Side-chain changes in a nanobody modelled against a deazaflavin-dependent oxidoreductase

The surface that this nanobody covers is a patchwork of helices, strands and loops, where aromatic and aliphatic side chains lie among polar and charged ones. It belongs to the target, a bacterial deazaflavin-dependent oxidoreductase of the nitroreductase family. All structures and binding outcomes described here are computational estimates, and none has been measured.

Target sequence: MLFGDEHVRRYEETDGEVGHIWQNDAPVLILTTTGRKTGQPRKFALIYQEHEGDYVIVASKSGADSHPGWYLNLQADPEVGVQVGADKFTARARTASSAEKAELWPKMVKVWPSYDEYQEKTDRDIPVVVLERG

Starting nanobody: QVQLVETGGGLVQPGGSLRLSCTASGFTIRNFDMNWVRQAPGKGLEWLSSILGRRGTILYADSVKGRFTISRDNAKNTLYLQMNSLQPDDTAVYFCAKLEIDLMNLAFSYWGQGTQVTVSS

A model of the two together, with the target as the first chain:
């Protein structure tokens, strides 16, 4: 079980053989965004689910009242890098509509039940992000 | 201001038991995803168990399932790890940790100094 920057490093080194599965059998992808302030690539290991050929992640920040930096980055530049296991590609990120979020949220809760509690902690409407494979 | 203090480690013979405690201050453990992790000499961190949020969903790594039991006493703001059937490869420093996800990486925002567990015949 890997954490932090080591998780990203080992995931990339092993094409996800190490690091793709996390707690509660939650699958993990590597997201690469362009830092909105620095212009530099920024990488994040995030829990995901697949939906109709696209990938779904949650900007929860464990229920904090502000968005995570990676969400702000992808709002500024929605062309992102994605690695799922050995599969590396570019995607276009978008925020799910309210109707889409209602459909996708239960899928995310299935692998990480705390998402419901994160939403209860904050008045922020926690974004669900869809990564559309080009 | 946030502090986690682990206690209860020590020297134990193979097959023995220990109960670890982790007392939190500066936050209420009931409201967060709390974890036990360990680090054996010369090795990386190994996740062991979690108790998630107010609902208290409990997760175990396969390596400790059936031998270790996570619990908490919310009135004492304390997390526990009951460890049974200990073997030499359980020798490690044990940490409790507060998980924070979807911020940067899957990472712990706070953890304690750890408590040493040594299993030796």
């Amino acid at each position: 079980m890997l954490f932090g920057d080591e998780h990203v490093r080992r995931y990339e080194e092993t094409d996800g053989e190490v690091g793709h599965i996390w707690q509660n059998d939650a699958p993990v992808l590597i997201l690469t965004t362009t830092g909105r302030k620095t212009g530099q690539p920024r990488k994040f290991a995030l829990i995901y689910q697949e939906h109709e050929g696209d990938y779904v992640i949650v900007a929860s920040k464990s229920g904090a009242d502000s968005h995570p930096g990676w969400y702000l980055n992808l709002q500024a530049d929605p062309e992102v890098g994605v690695q799922v296991g050995a599969d590396k590609f570019t995607a276009r990120a978008r925020t799910a509509s309210s109707a889409e979020k209602a459909e996708l949220w239960p899928k995310m809760v299935k692998v990480w039940p705390s998402y419901d509690e994160y939403q209860e902690k904050t008045d922020r409407d926690i974004p669900v992000v869809v990564l559309e494979r080009g | 201001q946030v502090q986690l203090v682990e206690t209860g480690g020590g020297l134990v013979q193979p097959g023995g038991s220990l109960r670890l405690s982790c007392t939190a201050s500066g936050f209420t453990i009931r409201n967060f995803d709390m974890n036990w992790v360990r680090q054996a000499p010369g090795k990386g961190l190994e996740w062991l168990s979690s108790i998630l949020g107010r609902r208290g969903t409990i997760l175990y790594a396969d390596s400790v399932k059936g031998r270790f039991t996570i619990s908490r006493d919310n009135a004492k703001n304390t997390l526990y790890l009951q460890m049974n059937s200990l073997q030499p490869d359980d020798t490690a420093v044990y940490f409790c940790a507060k998980l924070e996800i979807d911020l940067m990486n899957l990472a712990f925002s706070y953890w304690g100094q750890g408590t040493q567990v040594t299993v030796s015949s």

Numbering is sequential along each chain and follows no antibody scheme. Each design makes one mutation in the binder and is compared with the parent sequence, meaning the best design up to that point. The parent sequence changes only where stated.

The first design mutates methionine 104 to phenylalanine in CDR3, where the methionine grazes target residues Arg42, Phe44, Ala45 and Leu46. The mutation is predicted to stabilize the complex and enters the parent sequence. The phenylalanine makes similarly light contact with the same residues. A rigid ring may suit the neighbourhood of target Phe44, but the contacts do not explain the gain.

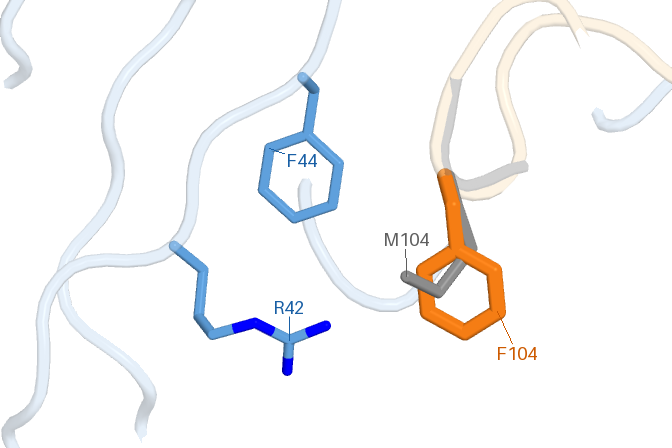
Methionine 104 to phenylalanine, with the old side chain in gray, the new one in orange, and target Arg42 and Phe44 in blue. Here and below, any dashes link polar atoms that lie close in one sampled model; the discussion ignores those that don't recur across predictions.

Glutamate 100 to serine alters a CDR3 residue that only brushes target Lys61 and Ser62. Predicted binding is much weaker, and the complex cannot be modelled reliably. Such sparse contacts do not account for so large a loss, although the glutamate might support the shape of the loop.

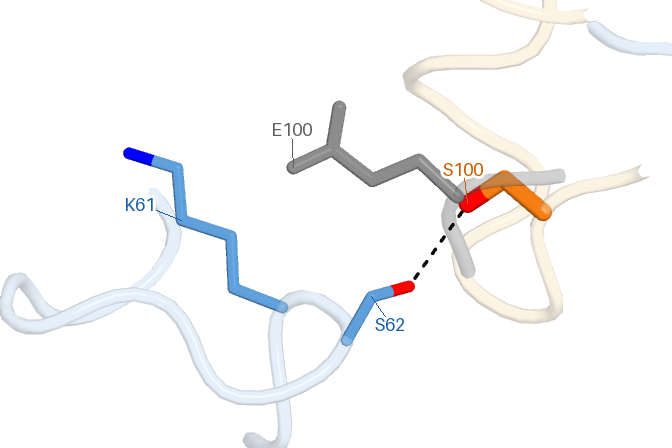
Glutamate 100 to serine, beside target Lys61 and Ser62.

One residue along, the mutation is isoleucine 101 to valine. The isoleucine rests against target Trp22, Trp112, Tyr115 and Tyr118, while its backbone hydrogen-bonds to Ser62. This design ranks lower. Valine forms backbone hydrogen bonds with target Ser60, Lys61 and Ser62, but of the aromatic partners it retains only Trp112 and Tyr118. The added bonds apparently cannot compensate for a less well filled aromatic pocket.

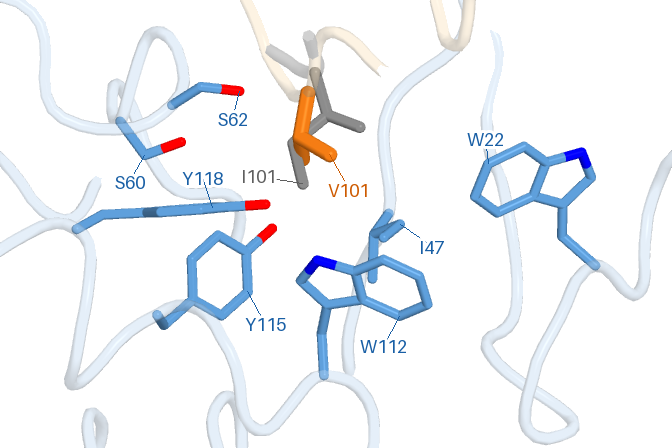
Isoleucine 101 to valine, among target Trp22, Ser62, Trp112, Tyr115 and Tyr118.

In CDR2, glycine 53 to asparagine adds a side chain where the binder scarcely meets target Glu117. The variant is predicted to bind far more weakly and has no dependable placement on the target. The loop may need a backbone conformation that glycine adopts easily, or there may be no room for more atoms.

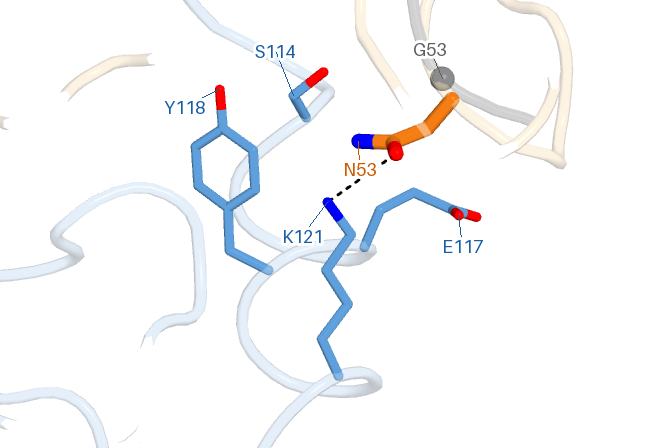
Glycine 53 to asparagine, near target Ser114, Glu117, Tyr118 and Lys121.

Asparagine 35 to serine shortens a CDR1 side chain that hydrogen-bonds to target Gln23. Predicted binding is essentially unchanged, and the parent sequence keeps asparagine. Serine makes only faint contact with Gln23, while binder Arg55 gains a salt bridge to target Asp116. Either the lost bond contributes little or the new charge pair offsets it.

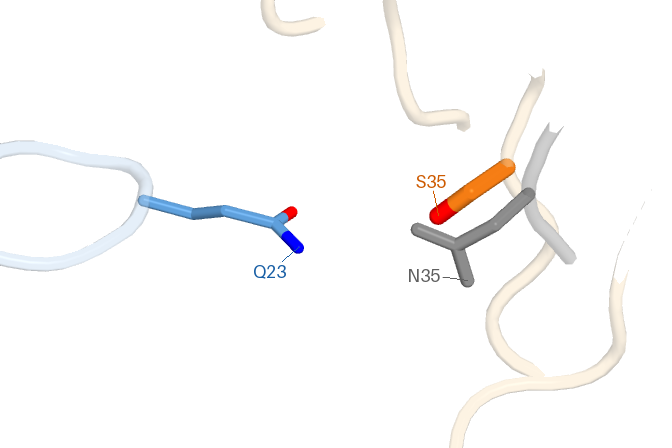
Asparagine 35 to serine, with target Gln23.

Aspartate 102 to tyrosine changes a CDR3 residue that lies against target Val58 and Ser60, hydrogen-bonds to Ser60 and Tyr115, and bonds through its backbone to Trp70. The mutation is predicted to destabilize the complex severely, leaving no trustworthy bound structure. A bulky ring probably cannot fit where a compact carboxylate accepts hydrogen bonds from hydroxyl groups.

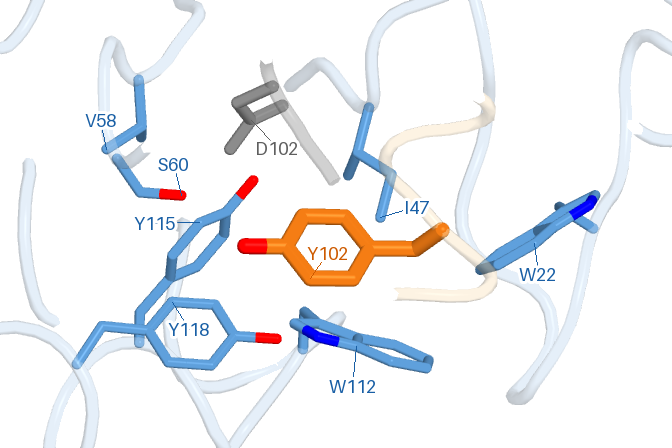
Aspartate 102 to tyrosine, overlaid on the parent pose, with target Val58, Ser60 and Tyr115.

Also in CDR3, asparagine 105 to valine replaces a residue that sits against target Gly4 and hydrogen-bonds to Asp5 and the backbone of Ala45. The design ranks far lower, and its binding geometry is uncertain. Valine has no side-chain donor or acceptor, so the loss of these polar links is a likely cause.

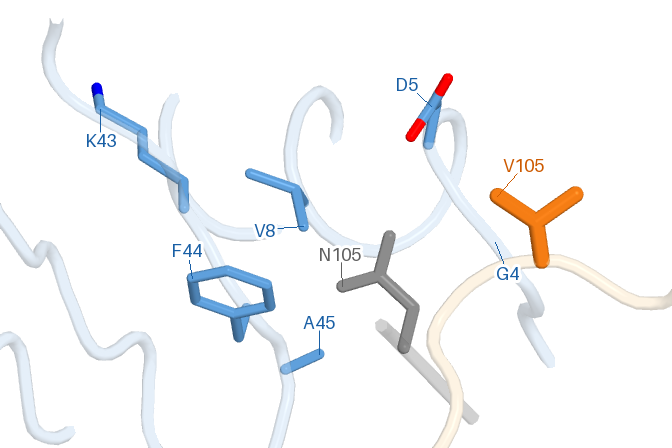
Asparagine 105 to valine, overlaid on the parent pose, with target Gly4, Asp5 and Ala45.

Leucine 52 to valine trims a CDR2 side chain that leans on target Trp112. Predicted binding is much weaker, with no reliable model of the new contacts. Valine is still hydrophobic, but it is shorter and branches nearer the backbone, so it may fail to reach the indole ring.

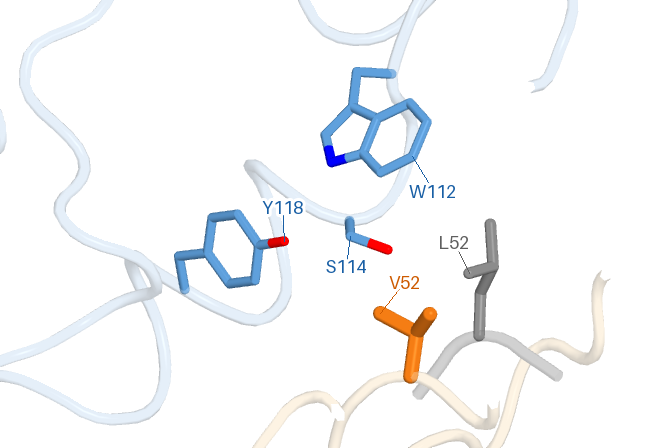
Leucine 52 to valine, near target Trp112, Ser114 and Tyr118.

Aspartate 33 to proline affects a CDR1 residue that hydrogen-bonds to target Ser114 and Tyr118 and also presses against that tyrosine. The variant is predicted to bind far more weakly and cannot be positioned with confidence. Proline removes the carboxylate and constrains the backbone, and either effect could be responsible.

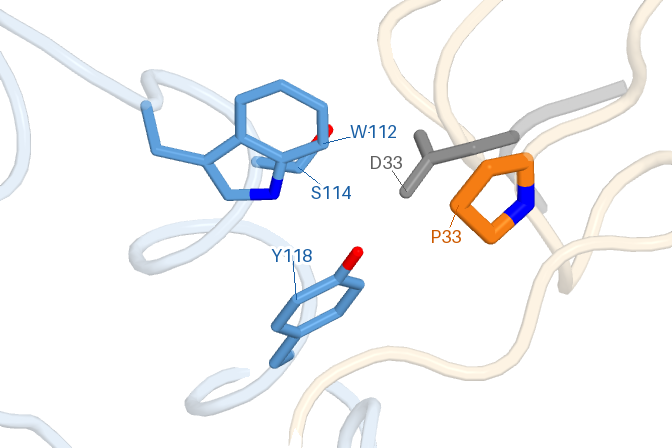
Aspartate 33 to proline, with target Trp112, Ser114 and Tyr118.

Back in CDR3, leucine 103 to serine replaces a hydrophobic side chain that lies along target Lys61. This design ranks higher and becomes the parent sequence, with Phe104 retained. The serine lightly touches target Phe44, Lys61, Pro68 and Trp70, and binder Leu59 gains packing against target Gln23. A small polar residue may be easier to accommodate beside the charged lysine, though the local contacts offer no firm explanation.

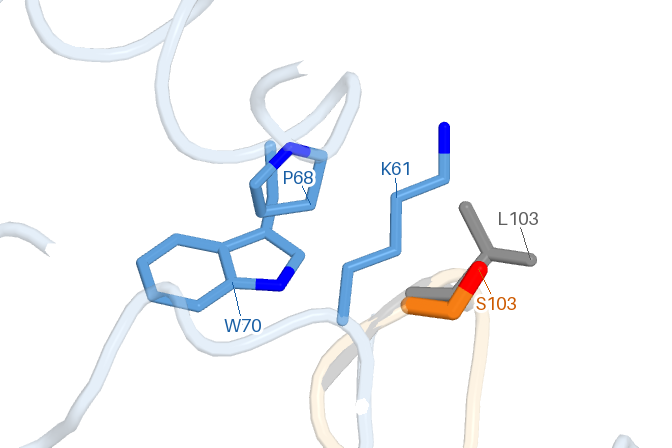
Leucine 103 to serine, beside target Lys61, Pro68 and Trp70.

Leucine 106 to isoleucine moves the branch point of a CDR3 residue that nestles against target Trp22, Val28 and Ile47 and shares a backbone hydrogen bond with Gly4. The mutation is predicted to destabilize the complex. Isoleucine keeps that bond and the Trp22 contact but trades Val28 and Ile47 for target Ala45, and binder Leu59 loses its packing against target Gln23. Since the two residues are isomers, reach into the hydrophobic patch is a likelier explanation than size.

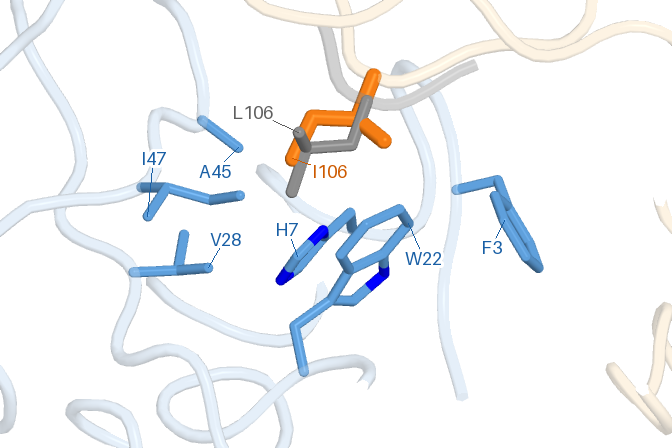
Leucine 106 to isoleucine, among target Trp22, Val28, Ala45 and Ile47.

Aspartate 33 to valine returns to the CDR1 residue that hydrogen-bonds to target Ser114 and Tyr118. The design ranks far lower and yields no credible bound arrangement. Valine lacks the ring constraint of proline yet fares similarly, which points to the missing hydrogen bonds as their shared problem.

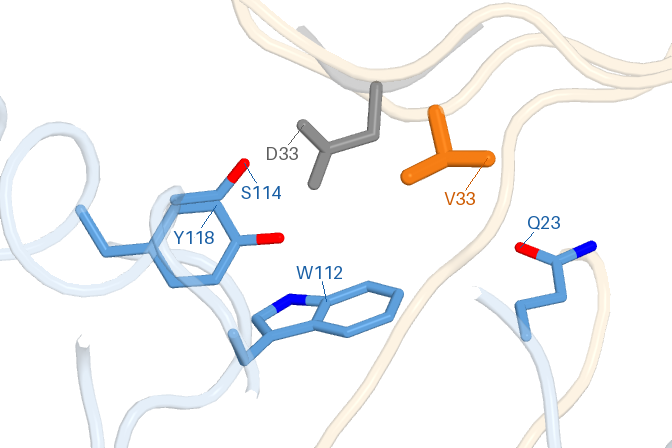
Aspartate 33 to valine, with target Gln23, Trp112, Ser114 and Tyr118.

Arginine 54 to glycine removes a CDR2 side chain that forms a salt bridge with target Glu120. The arginine also rests on target Glu117 and bonds to it through the backbone. Predicted binding is weaker. Glycine hardly contacts Glu117, and backbone hydrogen bonds from binder Asn31 to target Lys121 and from binder Arg55 to Glu117 disappear. Binder Arg30 gains a salt bridge to Glu117, and binder Gly53 a backbone bond to target Ser114, but these seem not to replace the arginine's hold on this acidic stretch of helix.

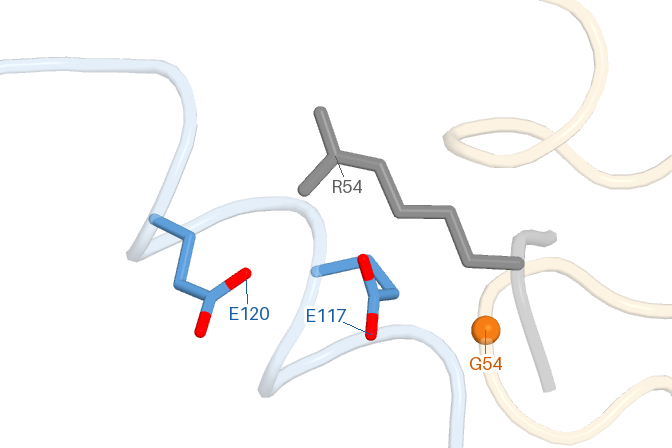
Arginine 54 to glycine, beside target Glu117 and Glu120.

Aspartate 102 to glycine removes a side chain in CDR3. In the current parent sequence, the aspartate fits against target Val58, Ser60 and Tyr115, hydrogen-bonds to Ser60 and Tyr115, and makes backbone bonds with Lys61 and Trp70. The variant is predicted to bind much more weakly. Glycine retains only the Trp70 bond, although binder Ile101 picks up a backbone bond with target Lys61. Together with the tyrosine result, this suggests that the site depends on the particular fit and hydrogen bonding of aspartate.

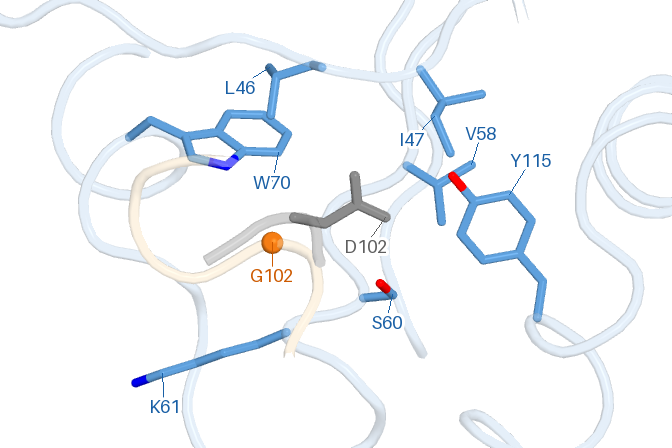
Aspartate 102 to glycine, among target Val58, Ser60, Lys61, Trp70 and Tyr115.

Leucine 106 to phenylalanine enlarges the CDR3 residue that contacts target Trp22, Val28 and Ile47 and bonds to the backbone of Gly4. The design ranks about level with the parent sequence, so leucine stays. The ring preserves all these interactions and adds packing with target His7 and Ala45. Set beside the isoleucine result, this suggests that reaching Val28 and Ile47 matters more than extending the contact area.

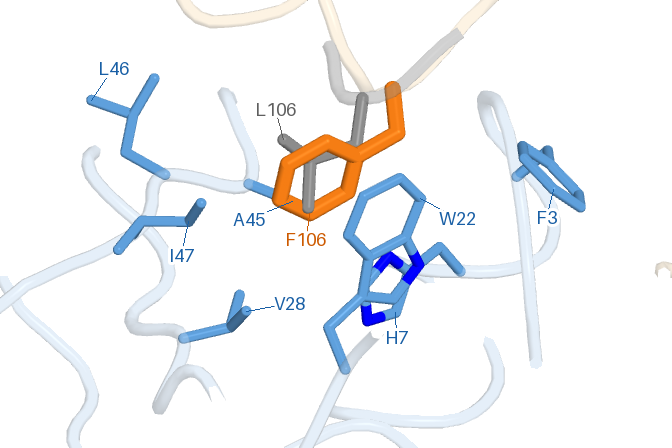
Leucine 106 to phenylalanine, among target His7, Trp22, Val28, Ala45 and Ile47.

In CDR2, leucine 59 to serine changes a residue that covers target Gln23 and Asn24. The mutation is predicted to destabilize the complex. Serine merely skims Gln23, and the hydrogen bond from binder Asn35 to that glutamine is lost. The leucine probably supplies useful packing and helps hold the glutamine in place.

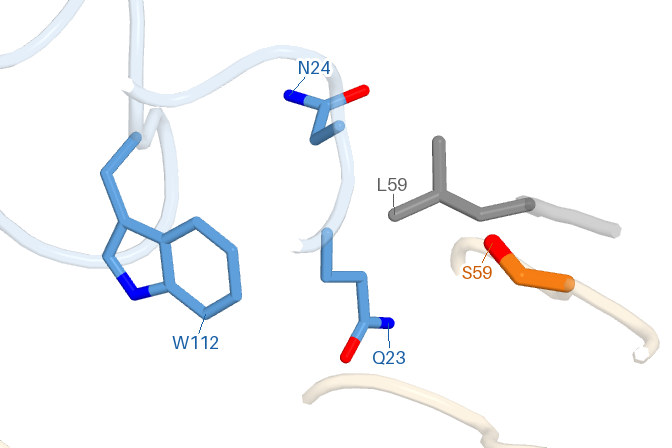
Leucine 59 to serine, near target Gln23, Asn24 and Trp112.

Alanine 107 to glycine takes a methyl group from a CDR3 residue in marginal contact with target Phe3 and Gly4. Predicted binding is about the same, and the mutation is not carried forward. Glycine keeps these light contacts, although binder Leu59 no longer packs against target Gln23. The methyl group appears to contribute little.

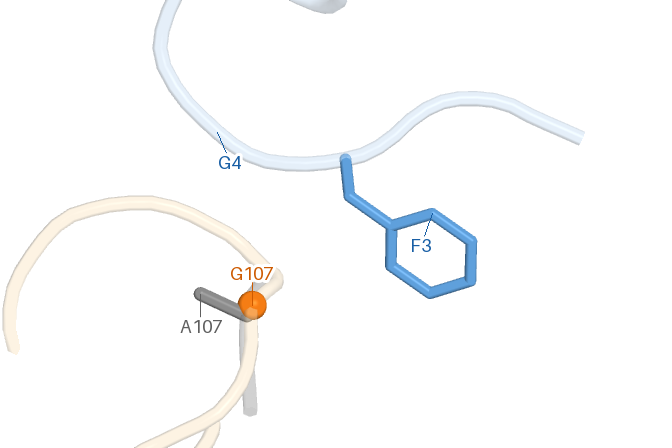
Alanine 107 to glycine, beside target Phe3 and Gly4.

The best design overall combines methionine 104 to phenylalanine with leucine 103 to serine. It ranks far higher than the starting nanobody, and its interface is predicted with confidence, with binder Phe104 now settled against target Phe44.

Final nanobody: QVQLVETGGGLVQPGGSLRLSCTASGFTIRNFDMNWVRQAPGKGLEWLSSILGRRGTILYADSVKGRFTISRDNAKNTLYLQMNSLQPDDTAVYFCAKLEIDSFNLAFSYWGQGTQVTVSS

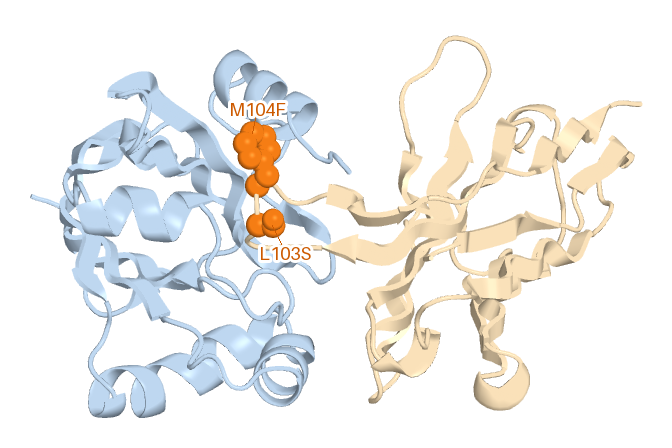
The whole final complex, with the target in pale blue, the binder in pale orange, and the side chains that differ from the start as orange spheres.

Against this target, the predictions favor a CDR3 that combines closely fitted hydrophobic residues with compact polar ones. Binder Ile101 fills the target's aromatic pocket, and leucine or phenylalanine at position 106 reaches target Val28 and Ile47. Binder Asp102 hydrogen-bonds to target Ser60 and Tyr115, and binder Asn105 to target Asp5 and Ala45. Between these anchors, a small polar serine is preferred at 103 and an aromatic phenylalanine at 104. In the other loops, the favored residues are aspartate at 33 for target Ser114 and Tyr118, leucines at 52 and 59 for packing, and arginine at 54 for target Glu117 and Glu120.

The predictions argue against shortening the hydrophobic side chains at binder positions 52, 59 and 101, branching near the backbone at 106, or removing the polar groups at 33, 54, 102 and 105. Serine at 35 and glycine at 107 are tolerated without benefit. Sparse contact alone does not make a position safe to change, however, since the predictions strongly favor binder Gly53 and Glu100 over the replacements tried.